Student: The target is a putative zinc ribbon domain-containing protein.

Target sequence: MEKTYKNCQSCGMPIKKDPSGGGTNKDGSQNSMYCSYCFVEGEFTSPEIDTAEKMQVFCKVKLKEMGFPGFIAGFFTKGIPKLERWKLK

Starting minibinder: SEKRRIFRKLSRLMEKVRRRMERPGASLREAKEAVADFFRDAMRALRDSSRVVRIARRYLREVKEADYKSIDEYRLTLMNFMWDVFLPN

Predicted starting complex, target first:
């Protein structure tokens, strides 16, 4: 059985909250590892976000826009460096 | 608004669980207990919202049955809960 991820291995968002149900592989099939905001047709969508630290900054901004206090945004993004995308880099 | 009231109450509870989980030397057992306590506290504080109580009860069951190997996985349940409460499918 293929390993499934509940959360995007790039940004940490819950995959079930992705309207597209996940990103897309090069052949157009659904990717089960990354969300559609991060991974399209086999490539990451924001090449400038190329470190876990840059992703943390970006995600903190998005969480604050949702209304989370900064310390909660920091708390929720603390695990990003351990996601599979950033382990291989 | 009711959404803002719920958010404020949950944010206060989240600060409490964050402090327990980010304590130097926090164990997997302490992280599990802190997260379970968060869901129990949420059900009590927001007992007038059947939806929030139902969601919190589901996560409490999941955490109690879990044997996660990292604090990050326990933290992830908190994040997924907040997404479920504020971003229903």
């Amino acid at each position: 059985m293929e390993k499934t991820y509940k959360n995007c291995q790039s940004c940490g968002m819950p995959i079930k909250k992705d309207p597209s149900g996940g990103g897309t592989n090069k052949d157009g099939s659904q990717n089960s590892m990354y969300c559609s905001y991060c991974f399209v047709e086999g490539e990451f969508t924001s090449p400038e976000i190329d470190t876990a630290e840059k992703m943390q900054v970006f995600c903190k901004v998005k969480l604050k826009e949702m209304g989370f206090p900064g310390f909660i945004a920091g708390f929720f993004t603390k695990g990003i460096p351990k996601l599979e995308r950033w382990k291989l880099k | 608004s009711e959404k803002r009231r719920i958010f404020r109450k949950l944010s206060r509870l989240m600060e409490k669980v964050r402090r327990r989980m980010e304590r130097p030397g926090a164990s997997l057992r302490e992280a599990k207990e802190a997260v379970a306590d968060f869901f129990r506290d949420a059900m009590r504080a927001l007992r007038d919202s059947s939806r929030v109580v139902r969601i919190a009860r589901r996560y409490l069951r999941e955490v109690k049955e879990a044997d996660y190997k990292s604090i990050d996985e326990y933290r992830l349940t908190l994040m997924n809960f907040m997404w479920d409460v504020f971003l229903p499918n």

All structures and binding outcomes here are computed predictions, with no measurements behind them.

The first step is E15R. Binder E15, in helix 1, rests against target F71. What would you expect the mutation to do to binding strength?

Tutor: Probably nothing, by the prediction, so the starting design stays as the reference, our best so far. R15 still touches F71, which suggests that this contact cares little about charge.

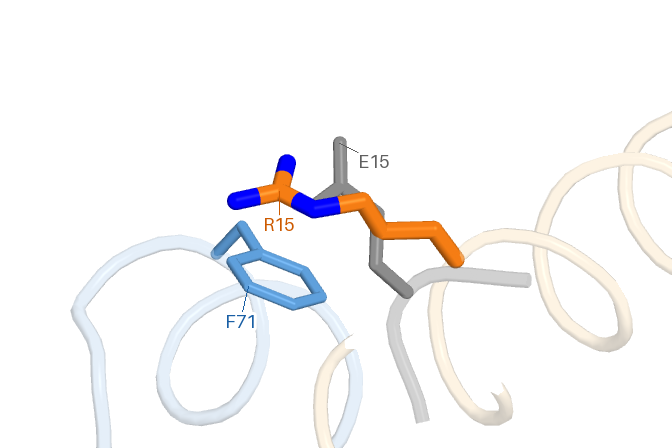
E15R beside target F71, with the old side chain in gray, the new one in orange and target residues in blue. Dashes in these pictures mark polar contacts in a single prediction; a bond that most other predictions lack is treated as absent in the text.

Student: Binder D72, in helix 4, lies against target K82 and forms a salt bridge with it, while the terminal N89 grazes target K16 and K17. Should D72H+N89Y go into affinity maturation?

Tutor: No; the pair is predicted to undermine binding. The variant has no reliable placement on the target, so there are no contacts to interpret, and neither mutation can be blamed alone.

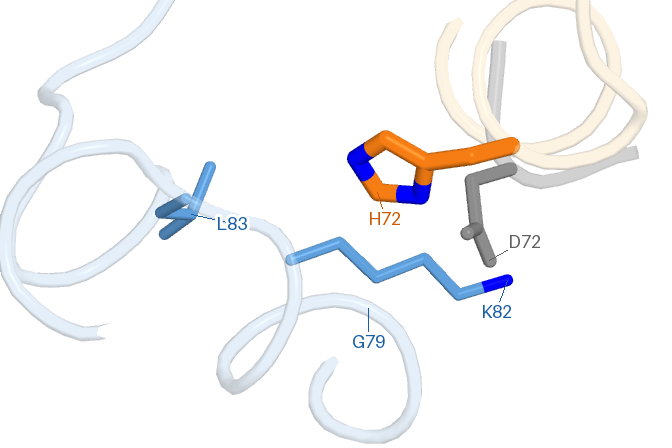
D72H with target G79, K82 and L83.

Student: Binder R75, in helix 4, hydrogen-bonds to the backbone of target F75 and touches both F75 and the similarly charged K78. Is R75E worth synthesizing for tighter binding?

Tutor: No, it is expected to bind worse, and no dependable bound structure emerges. Glutamate might look attractive near a lysine, but it is shorter than arginine and cannot donate that hydrogen bond, which may matter more.

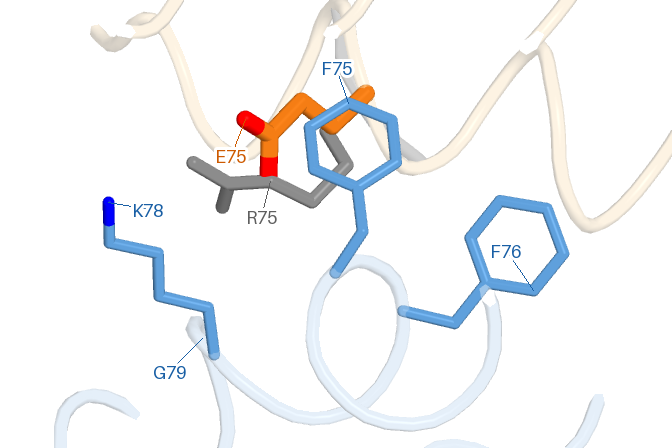
R75E laid onto the earlier design's pose, with target F75, F76, K78 and G79.

Student: Binder L87, in the closing loop, makes a backbone hydrogen bond to target K17. How would you expect L87F to affect binding?

Tutor: It is predicted to strengthen it, and the variant becomes the reference. F87 keeps the hydrogen bond and adds contacts with target M66 and F68. The larger ring probably covers hydrophobic surface that leucine leaves open.

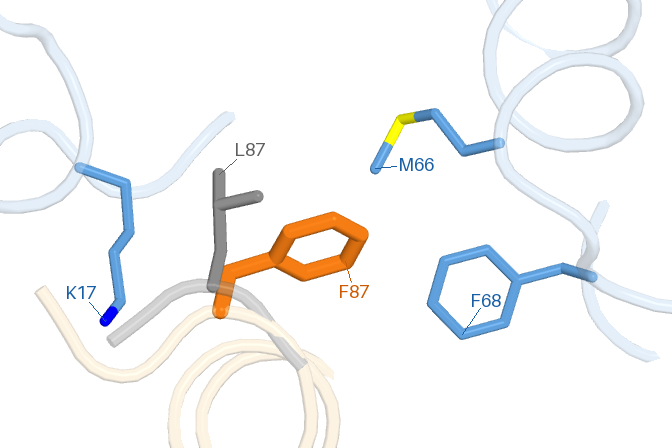
L87F with target K17, M66 and F68.

Student: Binder R18, in helix 1, leans on target F75, and Y59, in helix 3, just brushes target K16. Does R18E+Y59L belong in the maturation round?

Tutor: No; modelled binding weakens. E18 keeps F75 and gains a salt bridge to target K78, while L59 has no lasting target contact. Binder M82 picks up target I72, but binder F7, M14 and M21 lose target F68, F76 and F75, respectively. Those losses may outweigh the bridge, though the two mutations' effects cannot be separated.

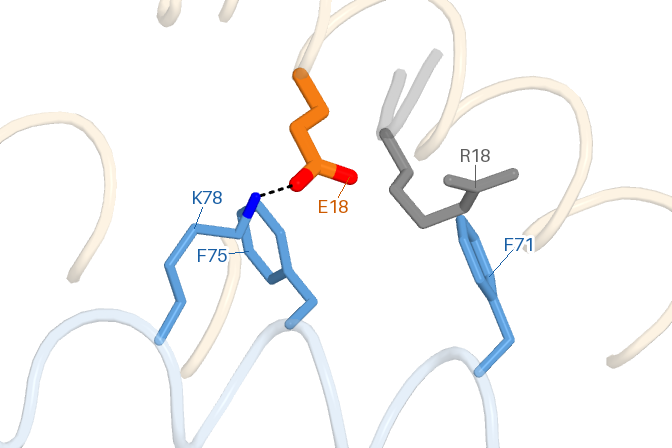
R18E with target F71, F75 and K78.

Student: Binder W83, in helix 4, sits against target P14, K17 and M66. Is W83F worth making if I want a tighter binder?

Tutor: Yes, the predicted gain is large, and F83 joins F87 in the reference. It keeps those partners and also reaches target L63 and F68, although binder D72 no longer nestles against target K82. The smaller ring seems to settle into this hydrophobic patch better than tryptophan can.

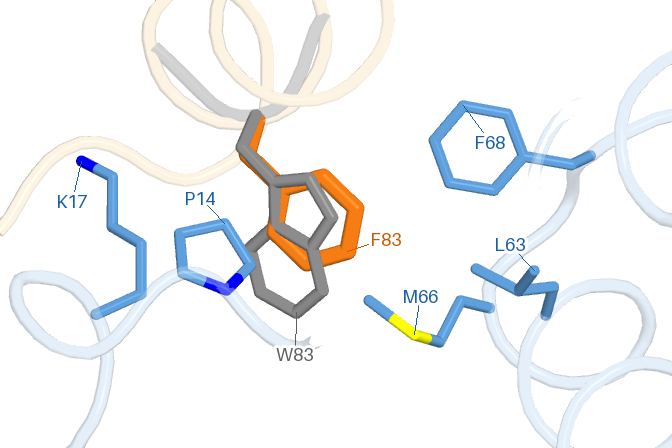
W83F with target P14, K17, L63, M66 and F68.

Student: Back to binder R18 and its contact with target F75. What should R18I do to binding, if anything?

Tutor: Probably nothing; it is predicted to match the reference, which stays. I18 touches target F71 as well as F75, and binder R75 gains target F76. The added contacts bring no evident benefit, but arginine appears dispensable here.

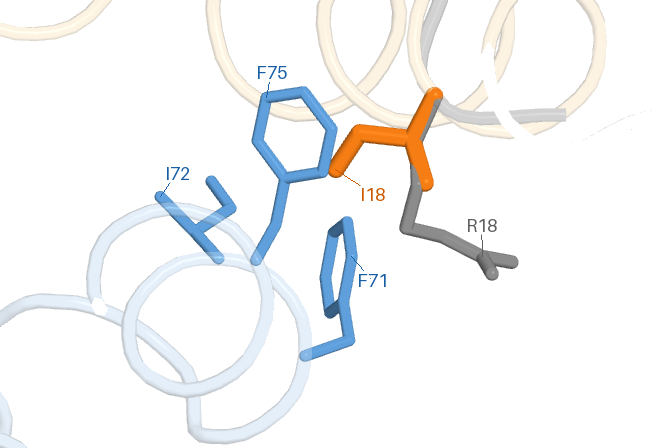
R18I with target F71, I72 and F75.

Student: Binder E22, in helix 1, touches target F75 and K78 and forms a salt bridge with the lysine. Should E22Y go forward?

Tutor: No; it is predicted to undermine binding severely. Y22 touches both residues, but the salt bridge is gone and binder M21 loses target F75. A neutral ring apparently cannot replace the charge pairing, and its bulk may disturb its neighbor.

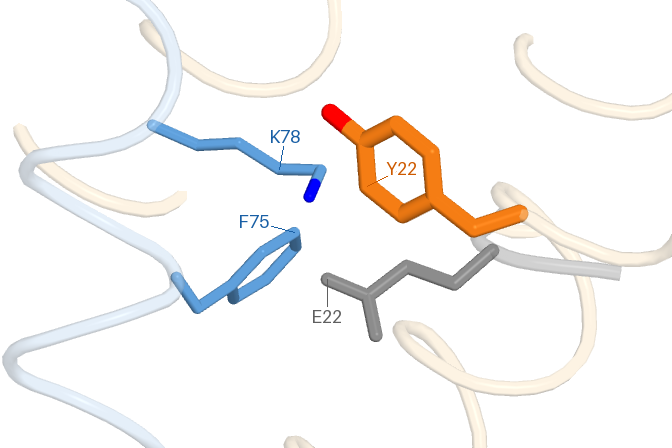
E22Y with target F75 and K78.

Student: Binder E15 still rests on target F71. Would E15Q be worth synthesizing for affinity?

Tutor: Probably not; computed binding looks unchanged, so the reference keeps E15. Q15 holds the F71 contact, and binder R18 now touches that ring too. Negative, positive and neutral side chains all seem to serve at position 15.

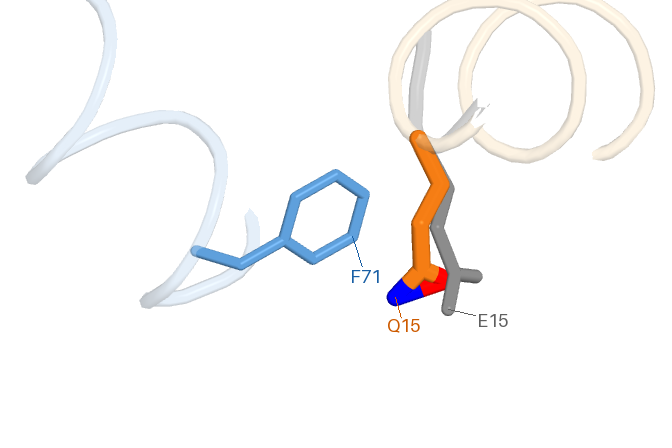
E15Q beside target F71.

Student: In the reference, binder D72 retains its salt bridge to target K82. What would you expect from D72R?

Tutor: Much weaker predicted binding. R72 lies against target G79 and K82, with no bridge. The likely trouble is that an attraction gives way to a positive charge right beside a lysine.

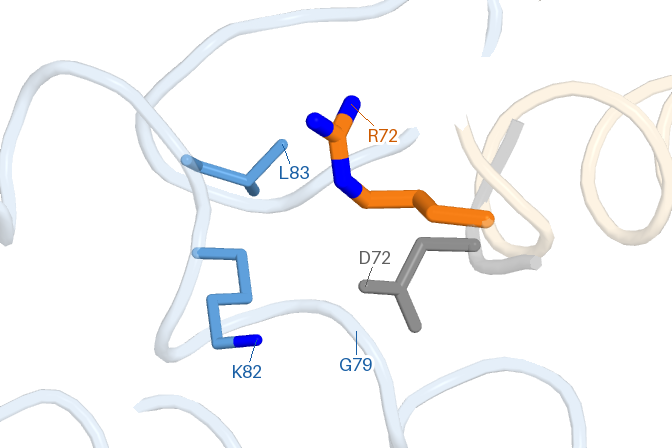
D72R with target G79, K82 and L83.

Student: Binder M82, in helix 4, contacts target F68 and F76. Should the maturation round include M82L?

Tutor: No; it is expected to reduce binding. L82 keeps both partners, and binder R75 and L78 gain target F76, but binder F7 loses target F68. The contacts give no clear explanation, though branched leucine may fit among the rings less easily than flexible methionine.

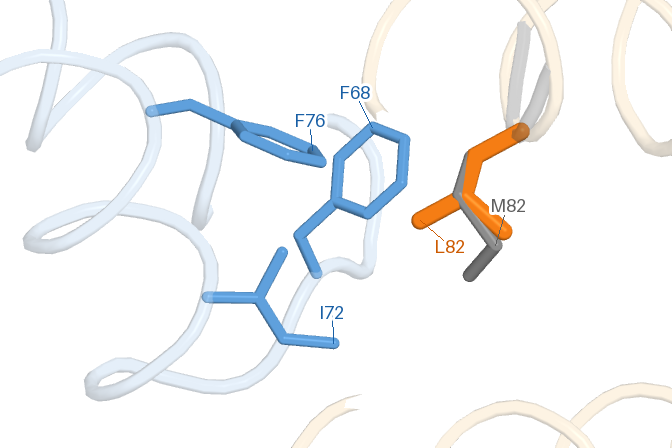
M82L with target F68, I72 and F76.

Student: Binder N80, also in helix 4, hydrogen-bonds to target N7 and rests on target P14. Is N80S worth making?

Tutor: No, it is predicted to bind far worse. S80 hardly reaches either residue. Serine can form hydrogen bonds, but it is probably too short to supply this one or to cover the proline.

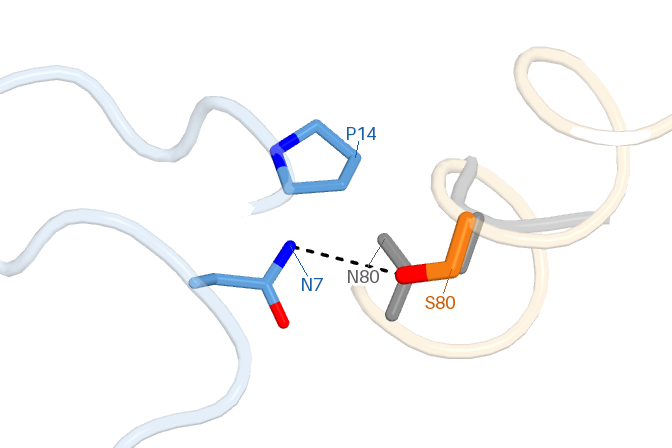
N80S with target N7 and P14.

Student: Binder M21, in helix 1, lies on target F75. How might M21E change binding strength?

Tutor: The prediction is that it weakens it. Yet E21 keeps F75 and adds a salt bridge to target K78, and binder V17 gains F75, so the contacts alone don't account for it. Pulling a charged group out of water next to an aromatic ring may cost more than the bridge returns.

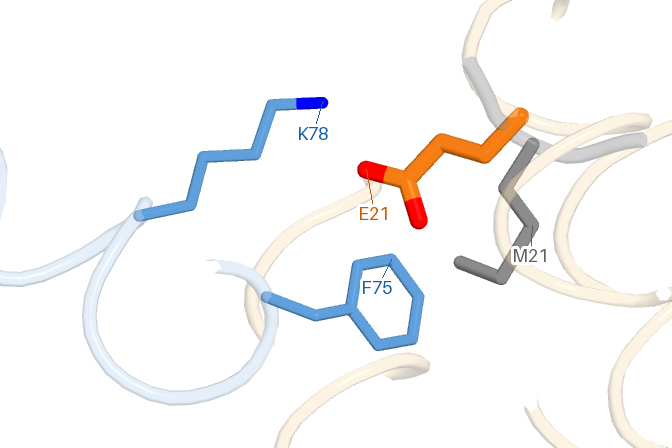
M21E with target F75 and K78.

Student: Binder F83 meets target P14, K17, L63, M66 and F68. Should F83Y go into affinity maturation?

Tutor: No; modelled binding falls sharply. Y83 loses L63 and F68, leaving the partners tryptophan had, while binder F7 gains target G67. The site seems to suit a plain phenyl ring, with little tolerance for extra bulk or a polar group.

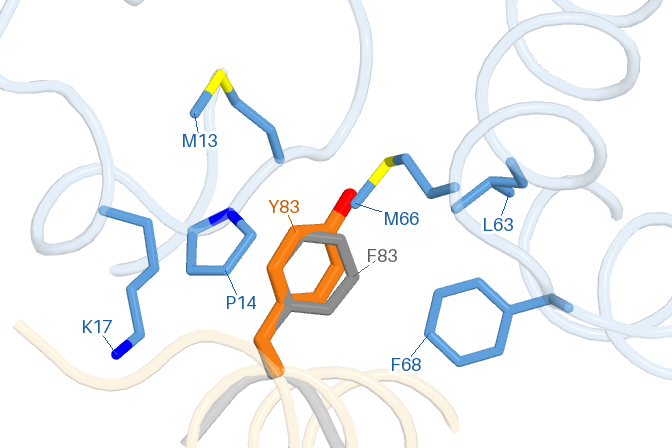
F83Y with target M13, P14, K17, L63, M66 and F68.

Student: Binder F7, early in helix 1, sits against F68 and P69 in a target loop. Is F7V a variant to synthesize for tighter binding?

Tutor: No, it is expected to bind much worse. V7 keeps only P69, and binder F83 loses target F68 too. Binder S11 gains target F71 and binder F86 gains F68, evidently without compensating. Valine is probably too short, and its branching near the backbone is also less suited to a helix.

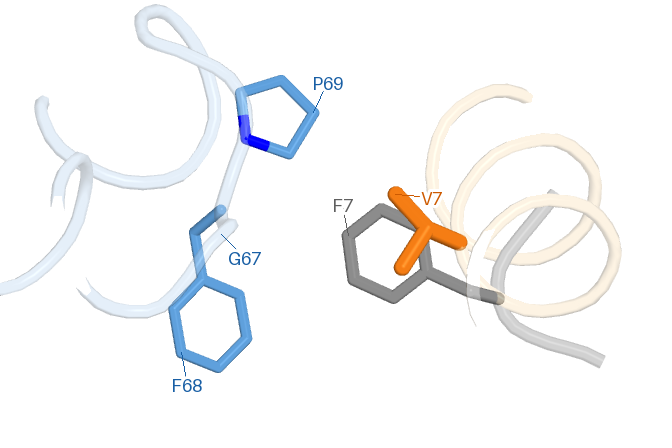
F7V with target G67, F68 and P69.

Student: With binder F7 on target F68 and P69, and binder D72 paired with target K82, what would you expect F7M+D72N to do?

Tutor: Strengthen binding, according to the prediction, so both mutations enter the reference. M7 keeps F68 and P69. N72 gives up the salt bridge, touching target G79 and hydrogen-bonding to its backbone instead. Binder S11 gains target F71, and binder R75 gains target F76. Methionine plausibly has the reach valine lacks, and the hydrogen bond may stand in for the bridge, but neither mutation can be credited alone.

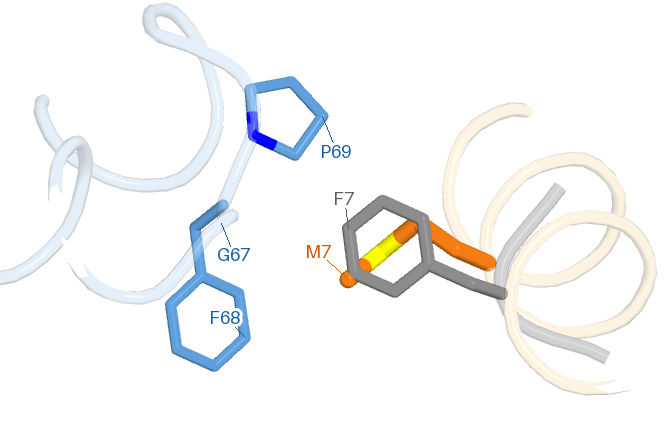
F7M with target G67, F68 and P69.

Student: Binder N89, at the chain's end, only skims target K16 and K17. Should N89D go into the maturation round?

Tutor: It is optional; predicted binding is unaffected, and the reference keeps N89. D89 merely grazes K17 and forms no salt bridge, perhaps because the terminus is too loosely held to exploit the charge.

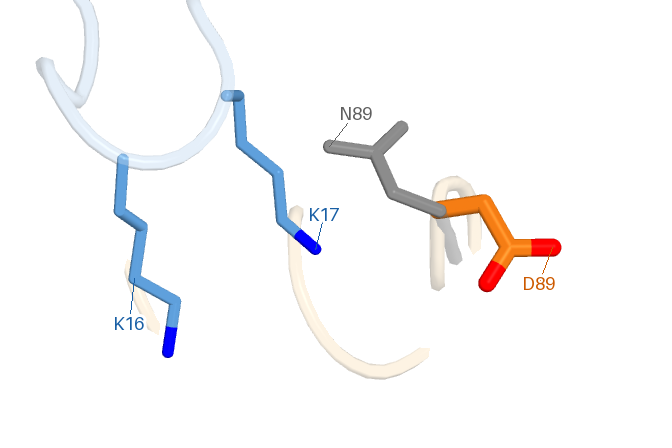
N89D with target K16 and K17.

Student: Which design ranks best overall?

Tutor: The one carrying F7M+D72N+W83F+L87F. It is predicted to bind far better than the start, with a confidently modelled interface.

Its sequence is: SEKRRIMRKLSRLMEKVRRRMERPGASLREAKEAVADFFRDAMRALRDSSRVVRIARRYLREVKEADYKSINEYRLTLMNFMFDVFFPN

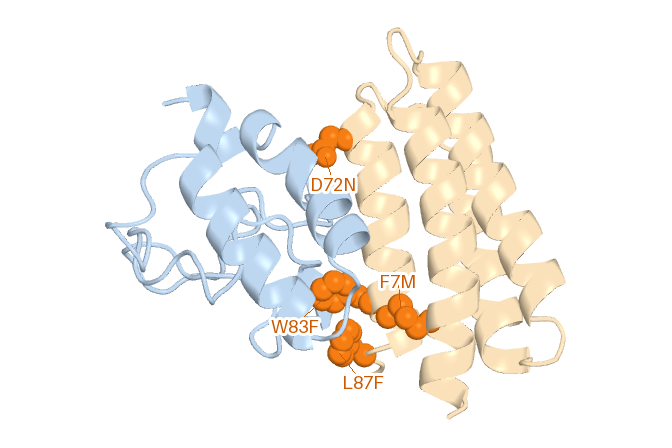
The whole final complex, with the target in pale blue, the binder in pale orange and the side chains that differ from the start as orange spheres.

Student: So what does this target want from a binder?

Tutor: The predictions favor well-fitted hydrophobic side chains over the target surface running from L63 to F76. Phenylalanine at binder position 83 gives the largest gain, and another at 87 adds coverage of target M66 and F68. Position 7 suits a side chain that reaches F68, such as methionine or phenylalanine, and methionine is preferred over the alternatives tried at 21 and 82. Binder M14, L78 and M79 also lie on the target's aromatic rings, though no step tests them.

Around that core, the predictions favor specific polar partners: binder E22 for target K78, binder N80 for target N7, and binder R75 for the backbone of target F75. Position 72 can use aspartate facing target K82 or, at least alongside M7, asparagine facing the backbone of target G79. Positions 15, 18 and 89 seem indifferent to the single mutations tried.

They disfavor tryptophan or tyrosine at 83, short side chains at 7 and 80, arginine at 72, and tyrosine in place of E22. They also argue against adding glutamate at 21 or 75 just because a target lysine is near, since even a new salt bridge can come with weaker predicted binding.